Recognition of a bacterial addiction module antidote protein by a nanobody

A histidine near the amino terminus marked the binding site on this target, a bacterial addiction module antidote protein. Its ring, able both to pack and to form hydrogen bonds, belonged to a largely helical surface of mixed nonpolar and acidic residues. All structures and outcomes described here were computed, and none was tested experimentally.

Target sequence: MNSGTSRPHDEAVVEMLKADPEFANEYLAVALEQADQPGGQQALLAALRHIAEAQGMSAVAERAGMPRESLYRALSPRGNPTLKTWLAVLNATGLHLSVVRPH

Starting nanobody: QVQLVESGGGLVQPGGSLRLSCVDSRSIIGEYINNWYRQAPGKERELVAALLSGGASGYADSVKGRFTISRDNAKNTVYLQMRDLKPEDTAVYYCNLQALFEETEFPWGQGTQVTVSS

Residues are numbered sequentially along each chain, and every swap was made in the binder. At the start, binder Tyr37 and Gln98 hydrogen-bonded to target His9, while binder Leu47 lay against target Ala12 and Met16. Of the nanobody's binding loops, CDR2 covered target Phe23, Glu26 and Tyr27, and CDR3 reached from Tyr27 to Ala43. Each round was compared with the parent, the best design up to that point.

Round 1 tried E102G, removing a CDR3 glutamate that had no lasting contact with the target. Computed binding was essentially unaltered, and the parent stayed. Glycine found no partner either, suggesting that this side chain contributed little.

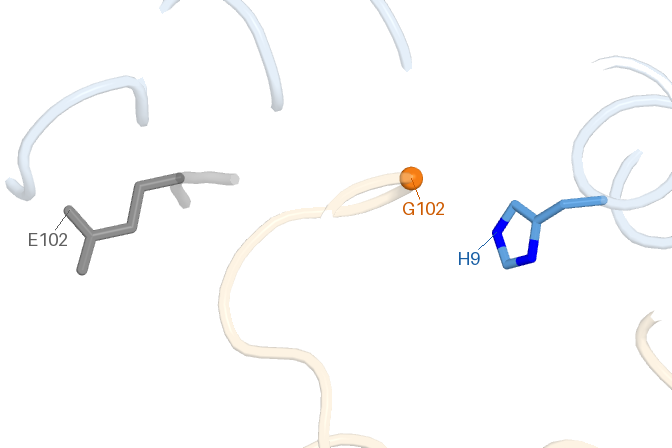
E102G near target His9, with the old binder laid onto the new pose, the old side chain in gray, the new residue in orange and the target in blue. Here and below, any dashes link polar atoms that lie close in one sampled model; a bond that most other predictions lack is treated as absent in the text.

Round 2 made G54N in CDR2, where the glycine backbone hydrogen-bonded to target Glu26. The predicted consequence was improved binding, and the swap was kept. Asn54 bonded to Glu26 and also rested on target Val30. The pose shifted: binder Gly55 and Ala56 lost their backbone bonds to Glu26, while binder Leu52 reached Val30. Asparagine probably helped by combining a hydrogen-bond donor with packing surface that glycine lacked.

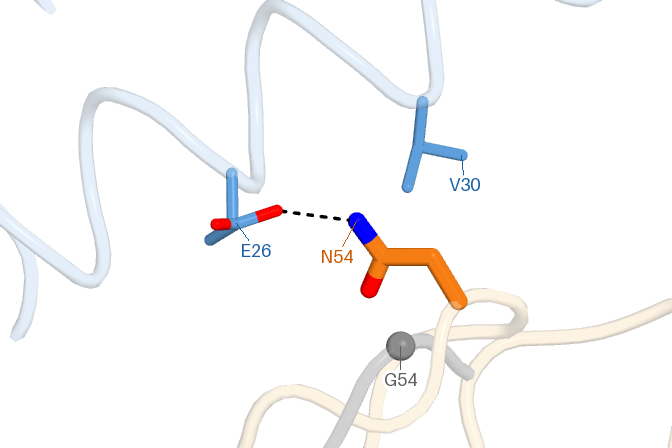
G54N with target Glu26 and Val30.

Round 3 tried L100M at a CDR3 leucine lying against target Tyr27, Ala31 and Ala43. Predicted affinity remained about that of the parent, which was retained. Methionine added target Val30, but the pose moved, perhaps offsetting the extra packing.

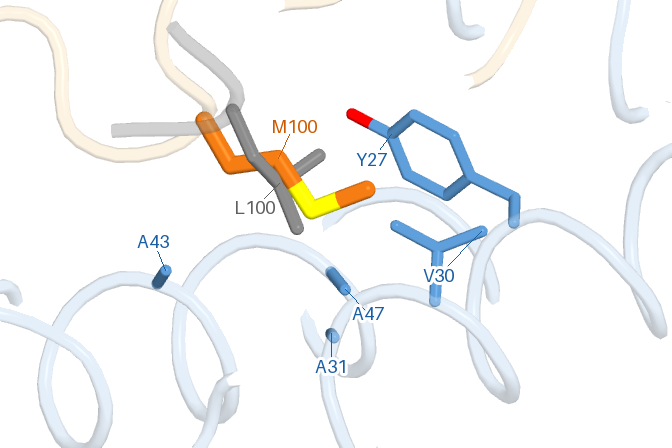
L100M among target Tyr27, Val30, Ala31, Ala43 and Ala47.

Round 4 made Q98S in CDR3, where the glutamine now only grazed target Arg7. The swap strengthened modelled binding and entered the parent. In a shifted pose, Ser98 sat against target His9 and hydrogen-bonded to it, and binder Glu102 no longer lay near the like charge of target Asp10. The shorter side chain may have let the histidine settle closer.

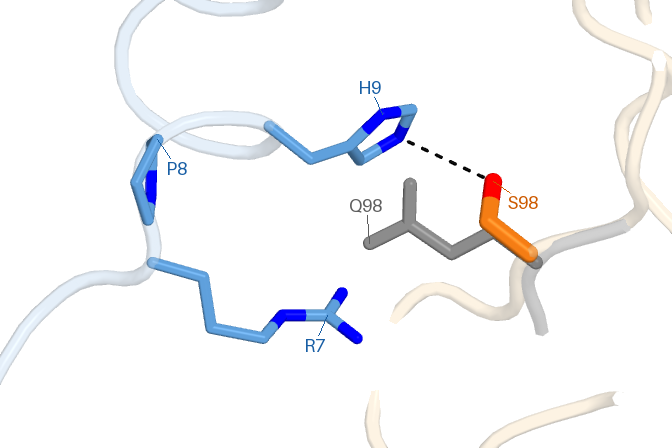
Q98S with target Arg7, Pro8 and His9.

Round 5 tried F101T, replacing a CDR3 ring that touched target Gln42 and Ala43. Taken on its own, it appeared neutral for predicted binding and was set aside. Thr101 kept the Ala43 contact and made a backbone hydrogen bond to target Arg7, so the ring seemed dispensable.

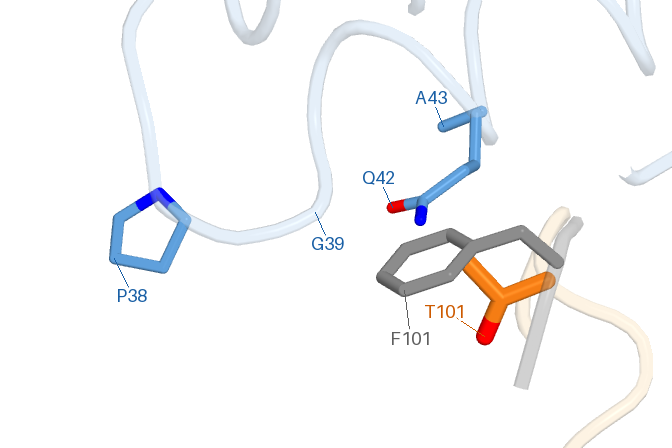
F101T with target Pro38, Gly39, Gln42 and Ala43.

Round 6 returned to L100M, with the leucine still against target Tyr27, Ala31 and Ala43. What the swap did this time was strengthen predicted binding, and it was carried forward. The longer, flexible methionine again added target Val30. The contacts did not explain the difference from round 3, though the pose adopted with binder Ser98 may have suited methionine better.

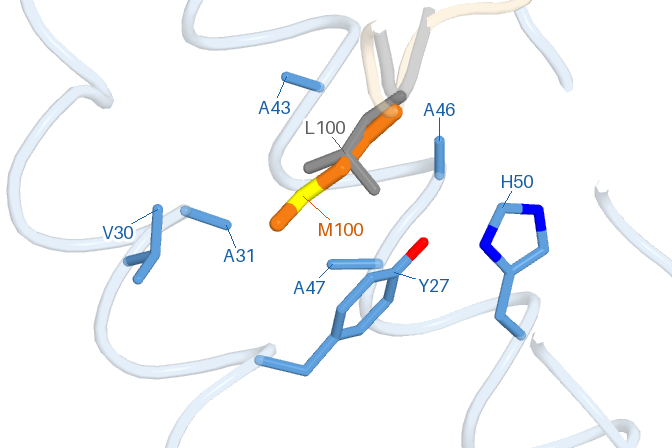
L100M with target residues including Tyr27, Val30, Ala31 and Ala43.

Round 7 combined N54M and S57G in CDR2 with M100F and F101P in CDR3. In the parent, Asn54 engaged target Glu26 and Val30, Ser57 brushed Phe23, Met100 covered its nonpolar patch, and Phe101 met Gln42. Computed binding was far weaker, and the set was dropped. Met54 touched target Ala29 and Val30 but lost the Glu26 bond, and Gly57 stayed marginal. Phe100 added target Ala47, while Pro101 met Ala43 and His50. The pose shifted, costing target His9 its contacts with binder Leu47 and Ser98. Lost hydrogen bonds may have outweighed the new packing, but no single swap could be blamed.

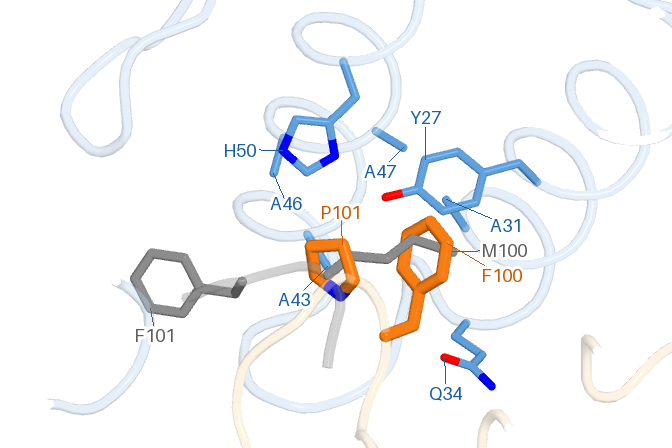
M100F and F101P with target residues including Tyr27, Ala31, Ala43, Ala47 and His50.

Round 8 tried A56G at a CDR2 alanine resting on target Glu26. In the prediction, binding held, and the parent stood. Gly56 only skimmed target Phe23 and Glu26, while binder Asn54 gained a bond to the Glu26 backbone, possibly compensating for the missing methyl group.

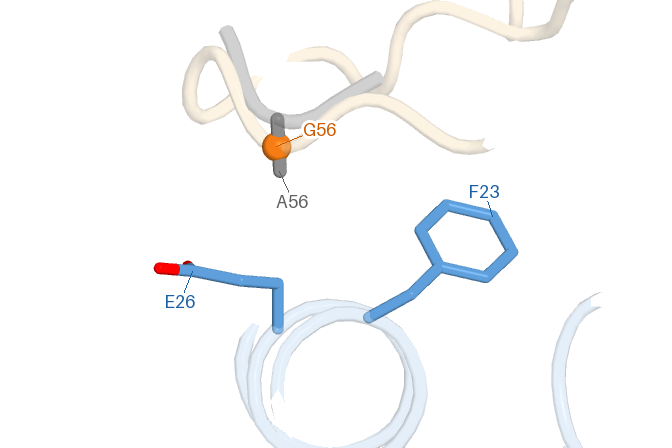
A56G with target Phe23 and Glu26.

Round 9 changed CDR3 with A99T, F101T, E102G and E103P. Binder Ala99 and Glu103 had no stable partners, Phe101 touched target Gln42, and Glu102 again lay near target Asp10. Predicted affinity improved over the parent, and all four swaps were kept. Thr99 remained free of the target, Thr101 kept Gln42, Gly102 scarcely reached Asp10, and Pro103 settled against target His9. Relief of charge repulsion, the proline contact or an altered loop shape could each have helped. F101T and E102G had been neutral singly, though in earlier parents.

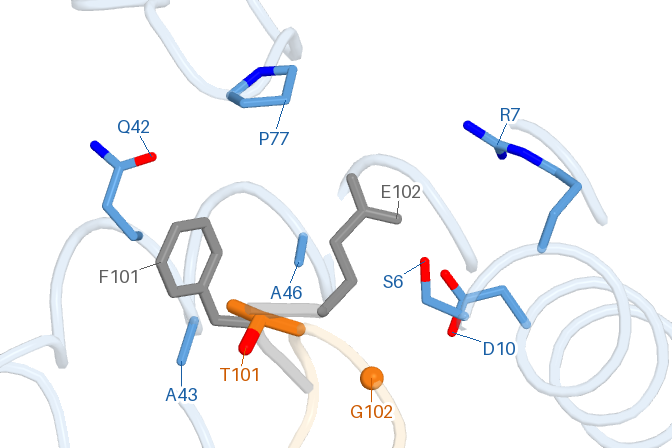
F101T and E102G with target residues including Arg7, Asp10, Gln42 and Ala43.

Round 10 joined I33L in CDR1 to L52I, S57M and G58S in CDR2. Leu52 spanned target Phe23, Glu26, Tyr27 and Val30. The others touched the target only lightly: Ile33 at Tyr27, Ser57 at Asp20 and Phe23, and Gly58 at Met16 and Phe23. The swaps weakened modelled binding and were discarded. Ile52 lost Tyr27 as Leu33 closed on it, Met57 stayed peripheral, and Ser58 pressed on Met16 and Phe23 and bonded to Asp20. Binder Leu47 lost target His9, and binder Ser53 lost a hydrogen bond to target Gln34. Altered branching at 52 or crowding at 58 might have been responsible.

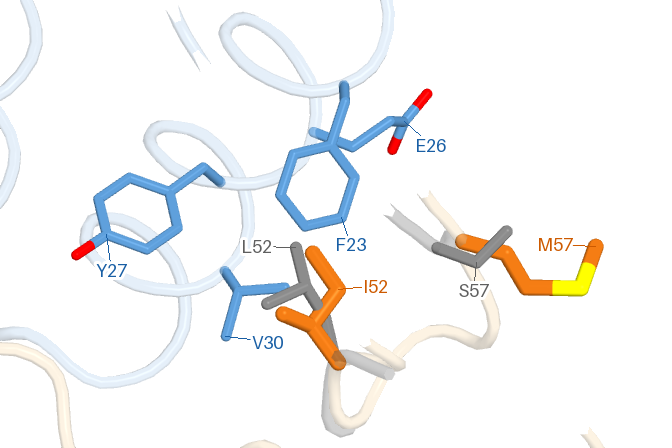
L52I and S57M with target Phe23, Glu26, Tyr27 and Val30.

Round 11 tried Y59W at a CDR2 tyrosine that just reached target Met16. By itself, the swap appeared neutral for computed binding and was not adopted. Tryptophan made the same glancing contact, so its larger ring probably lay outside the interface.

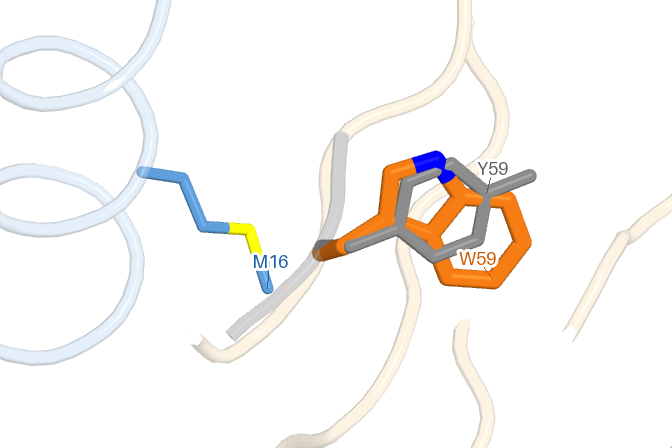
Y59W with target Met16.

Round 12 made A50F in CDR2, where alanine lightly touched target Met16 and Phe23. Its effect on predicted binding was to weaken it greatly, and the parent stayed. Phe50 packed against both residues, but binder Leu47 lost target His9 and binder Leu52 lost target Glu26. Although chemically suited to these nonpolar partners, the ring was probably too large for the space.

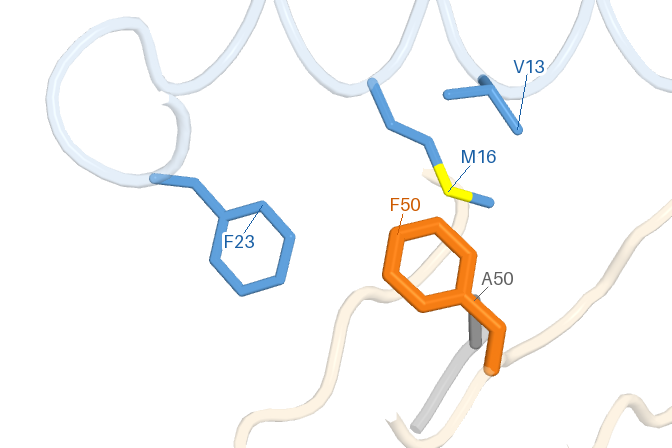
A50F with target Val13, Met16 and Phe23.

Round 13 tried S53R at the CDR2 serine bonded to target Gln34. Binding was computed to be about the same, and serine was retained. Arg53 lay along target Val30 and Gln34, apparently an even trade of a hydrogen bond for packing.

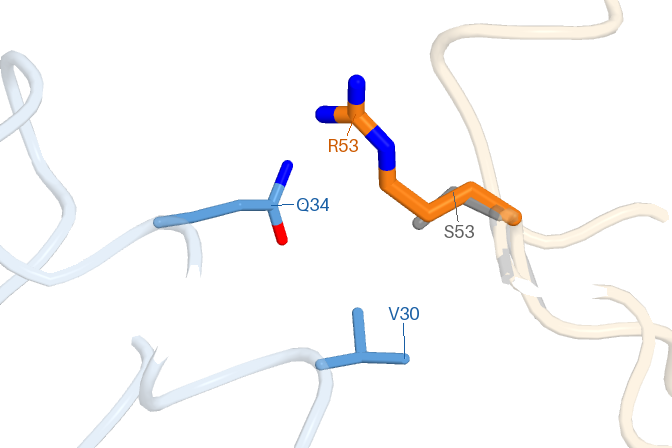
S53R with target Val30 and Gln34.

Round 14 made N54G, removing the CDR2 amide that bonded to target Glu26 and rested on Val30. As a consequence, predicted binding worsened, and asparagine stayed. Glycine hardly reached either residue, supporting the inference that the asparagine side chain itself mattered.

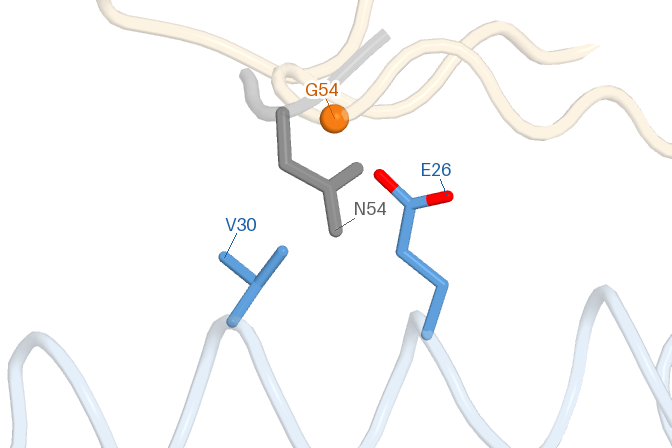
N54G with target Glu26 and Val30.

Round 15 tried P103D at the CDR3 proline lying against target His9. Modelled affinity was roughly retained, and the parent was unchanged. Asp103 had no persistent contact, and target Ala43 passed from binder Met100 to Thr101. The proline's packing therefore seemed unlikely to explain the gain in round 9 alone.

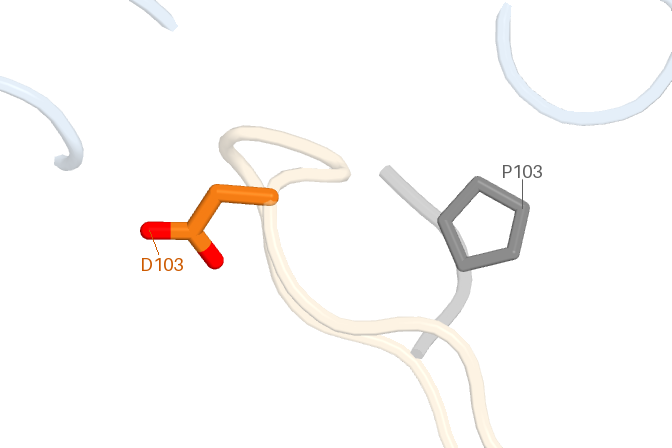
P103D, with the old binder laid onto the new pose and no target residue near enough to draw.

Round 16 made G58F at the CDR2 glycine that grazed target Met16 and Phe23. The swap sharply weakened predicted binding and was rejected. Phe58 contacted target Met16, Asp20 and Phe23, while binder Leu47 lost target His9. As at position 50, added bulk probably kept the surfaces from seating together.

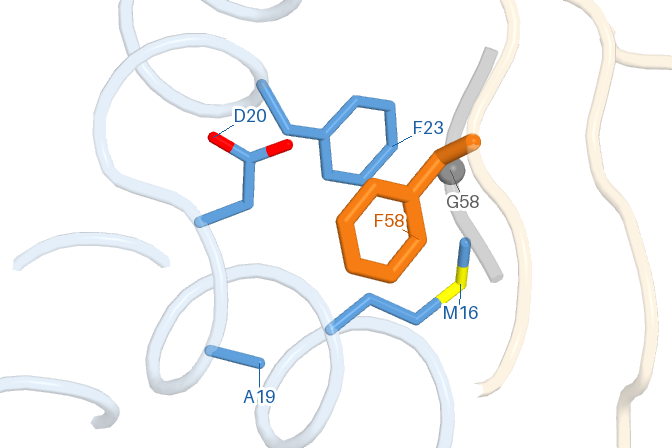
G58F with target Met16, Ala19, Asp20 and Phe23.

Round 17 tried G58R at the same glycine beside target Met16 and Phe23. Taken alone, it appeared to disfavor binding strongly in the prediction, and glycine stayed. No reliable pose emerged, so contacts could not be read, but the result fitted a shortage of room.

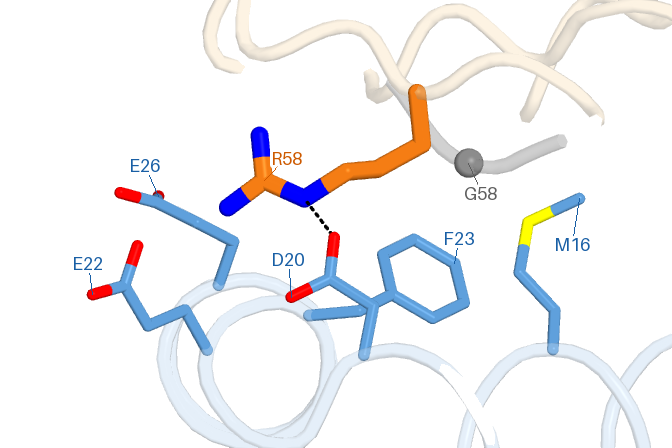
G58R with target Met16, Asp20, Glu22, Phe23 and Glu26.

Round 18 made S98G in CDR3, where serine by now only brushed target His9. What this did to expected binding was weaken it, and serine was kept. Gly98 had no steady partner, although binder Met100 gained target Ala47. With glutamine and glycine both faring worse than serine, a small side chain may have fitted beside His9 while keeping the loop less flexible.

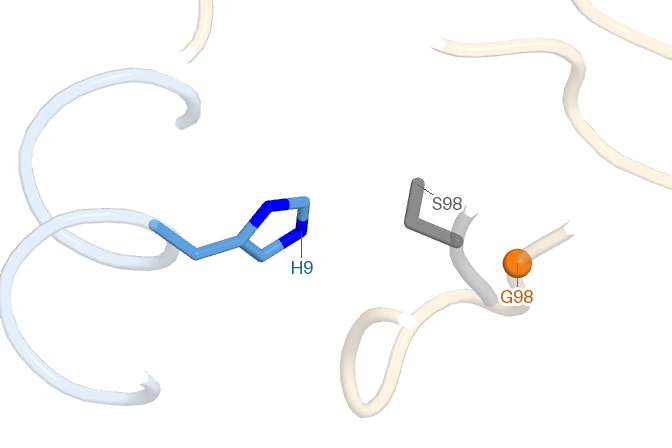
S98G with target His9.

Round 19 combined N35D in CDR1, L52V and N54S in CDR2, and S98N in CDR3. Asn35 and Ser98 lightly touched target His9, Leu52 spanned target Phe23, Glu26, Tyr27 and Val30, and Asn54 engaged Glu26 and Val30. Computed binding was far weaker, and the parent stood. Val52 lost Glu26 and Tyr27, and Ser54 kept the Glu26 bond but lost Val30. At His9, Asp35 remained marginal and Asn98 gained packing and a hydrogen bond, while binder Pro103 lost contact. Thinner CDR2 packing was a plausible cause, though the swaps were not separated.

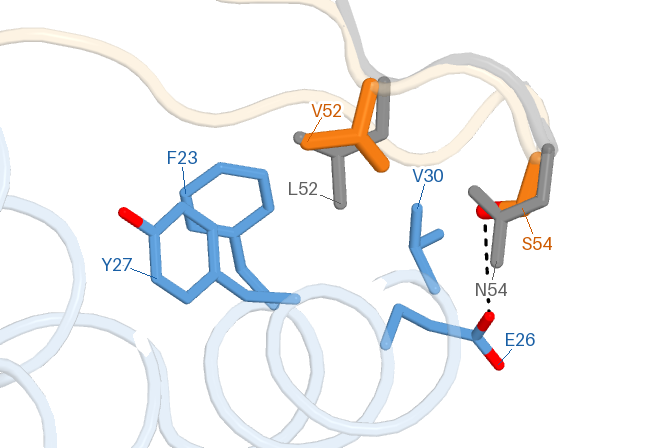
L52V and N54S with target Phe23, Glu26, Tyr27 and Val30.

The best design was the one from round 9, carrying G54N, Q98S, A99T, L100M, F101T, E102G and E103P. It was predicted to bind far better than the starting nanobody, with a confidently modelled interface.

Final nanobody: QVQLVESGGGLVQPGGSLRLSCVDSRSIIGEYINNWYRQAPGKERELVAALLSNGASGYADSVKGRFTISRDNAKNTVYLQMRDLKPEDTAVYYCNLSTMTGPTEFPWGQGTQVTVSS

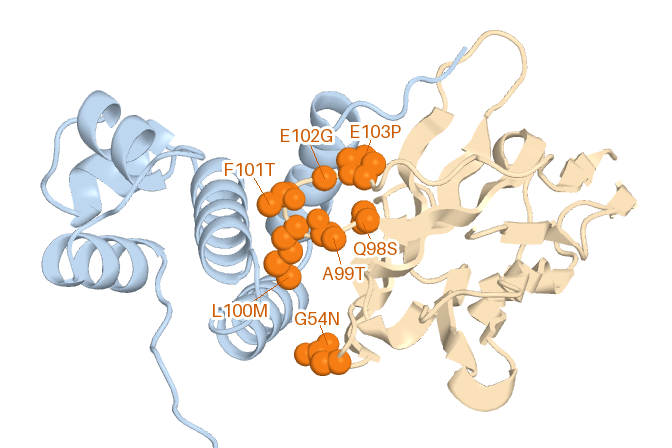
The final complex, with the target in pale blue, the binder in pale orange and side chains that differ from the start as orange spheres.

The predictions favored a binder that covered the target's Phe23, Tyr27, Val30, Ala31 and Ala43 with nonpolar side chains of sufficient reach, here Leu52 and Met100, and that used Asn54 both to bond to target Glu26 and to pack against Val30. Beside target His9 they favored a small polar Ser98. In the binder's framework, Tyr37 bonded to His9, Leu47 lay against target His9, Ala12 and Met16, and Lys64 formed a salt bridge with target Asp20, though none of these was varied. Binder positions 53, 56, 59, 101, 102 and 103 tolerated the single swaps tried, and avoiding an acid near target Asp10 was a plausible but unproven benefit. The predictions disfavored glycine at 54 or 98, the combinations that replaced Leu52 or Asn54, and especially bulk at Ala50 or Gly58, where target Met16 and Phe23 appeared to leave room only for small residues.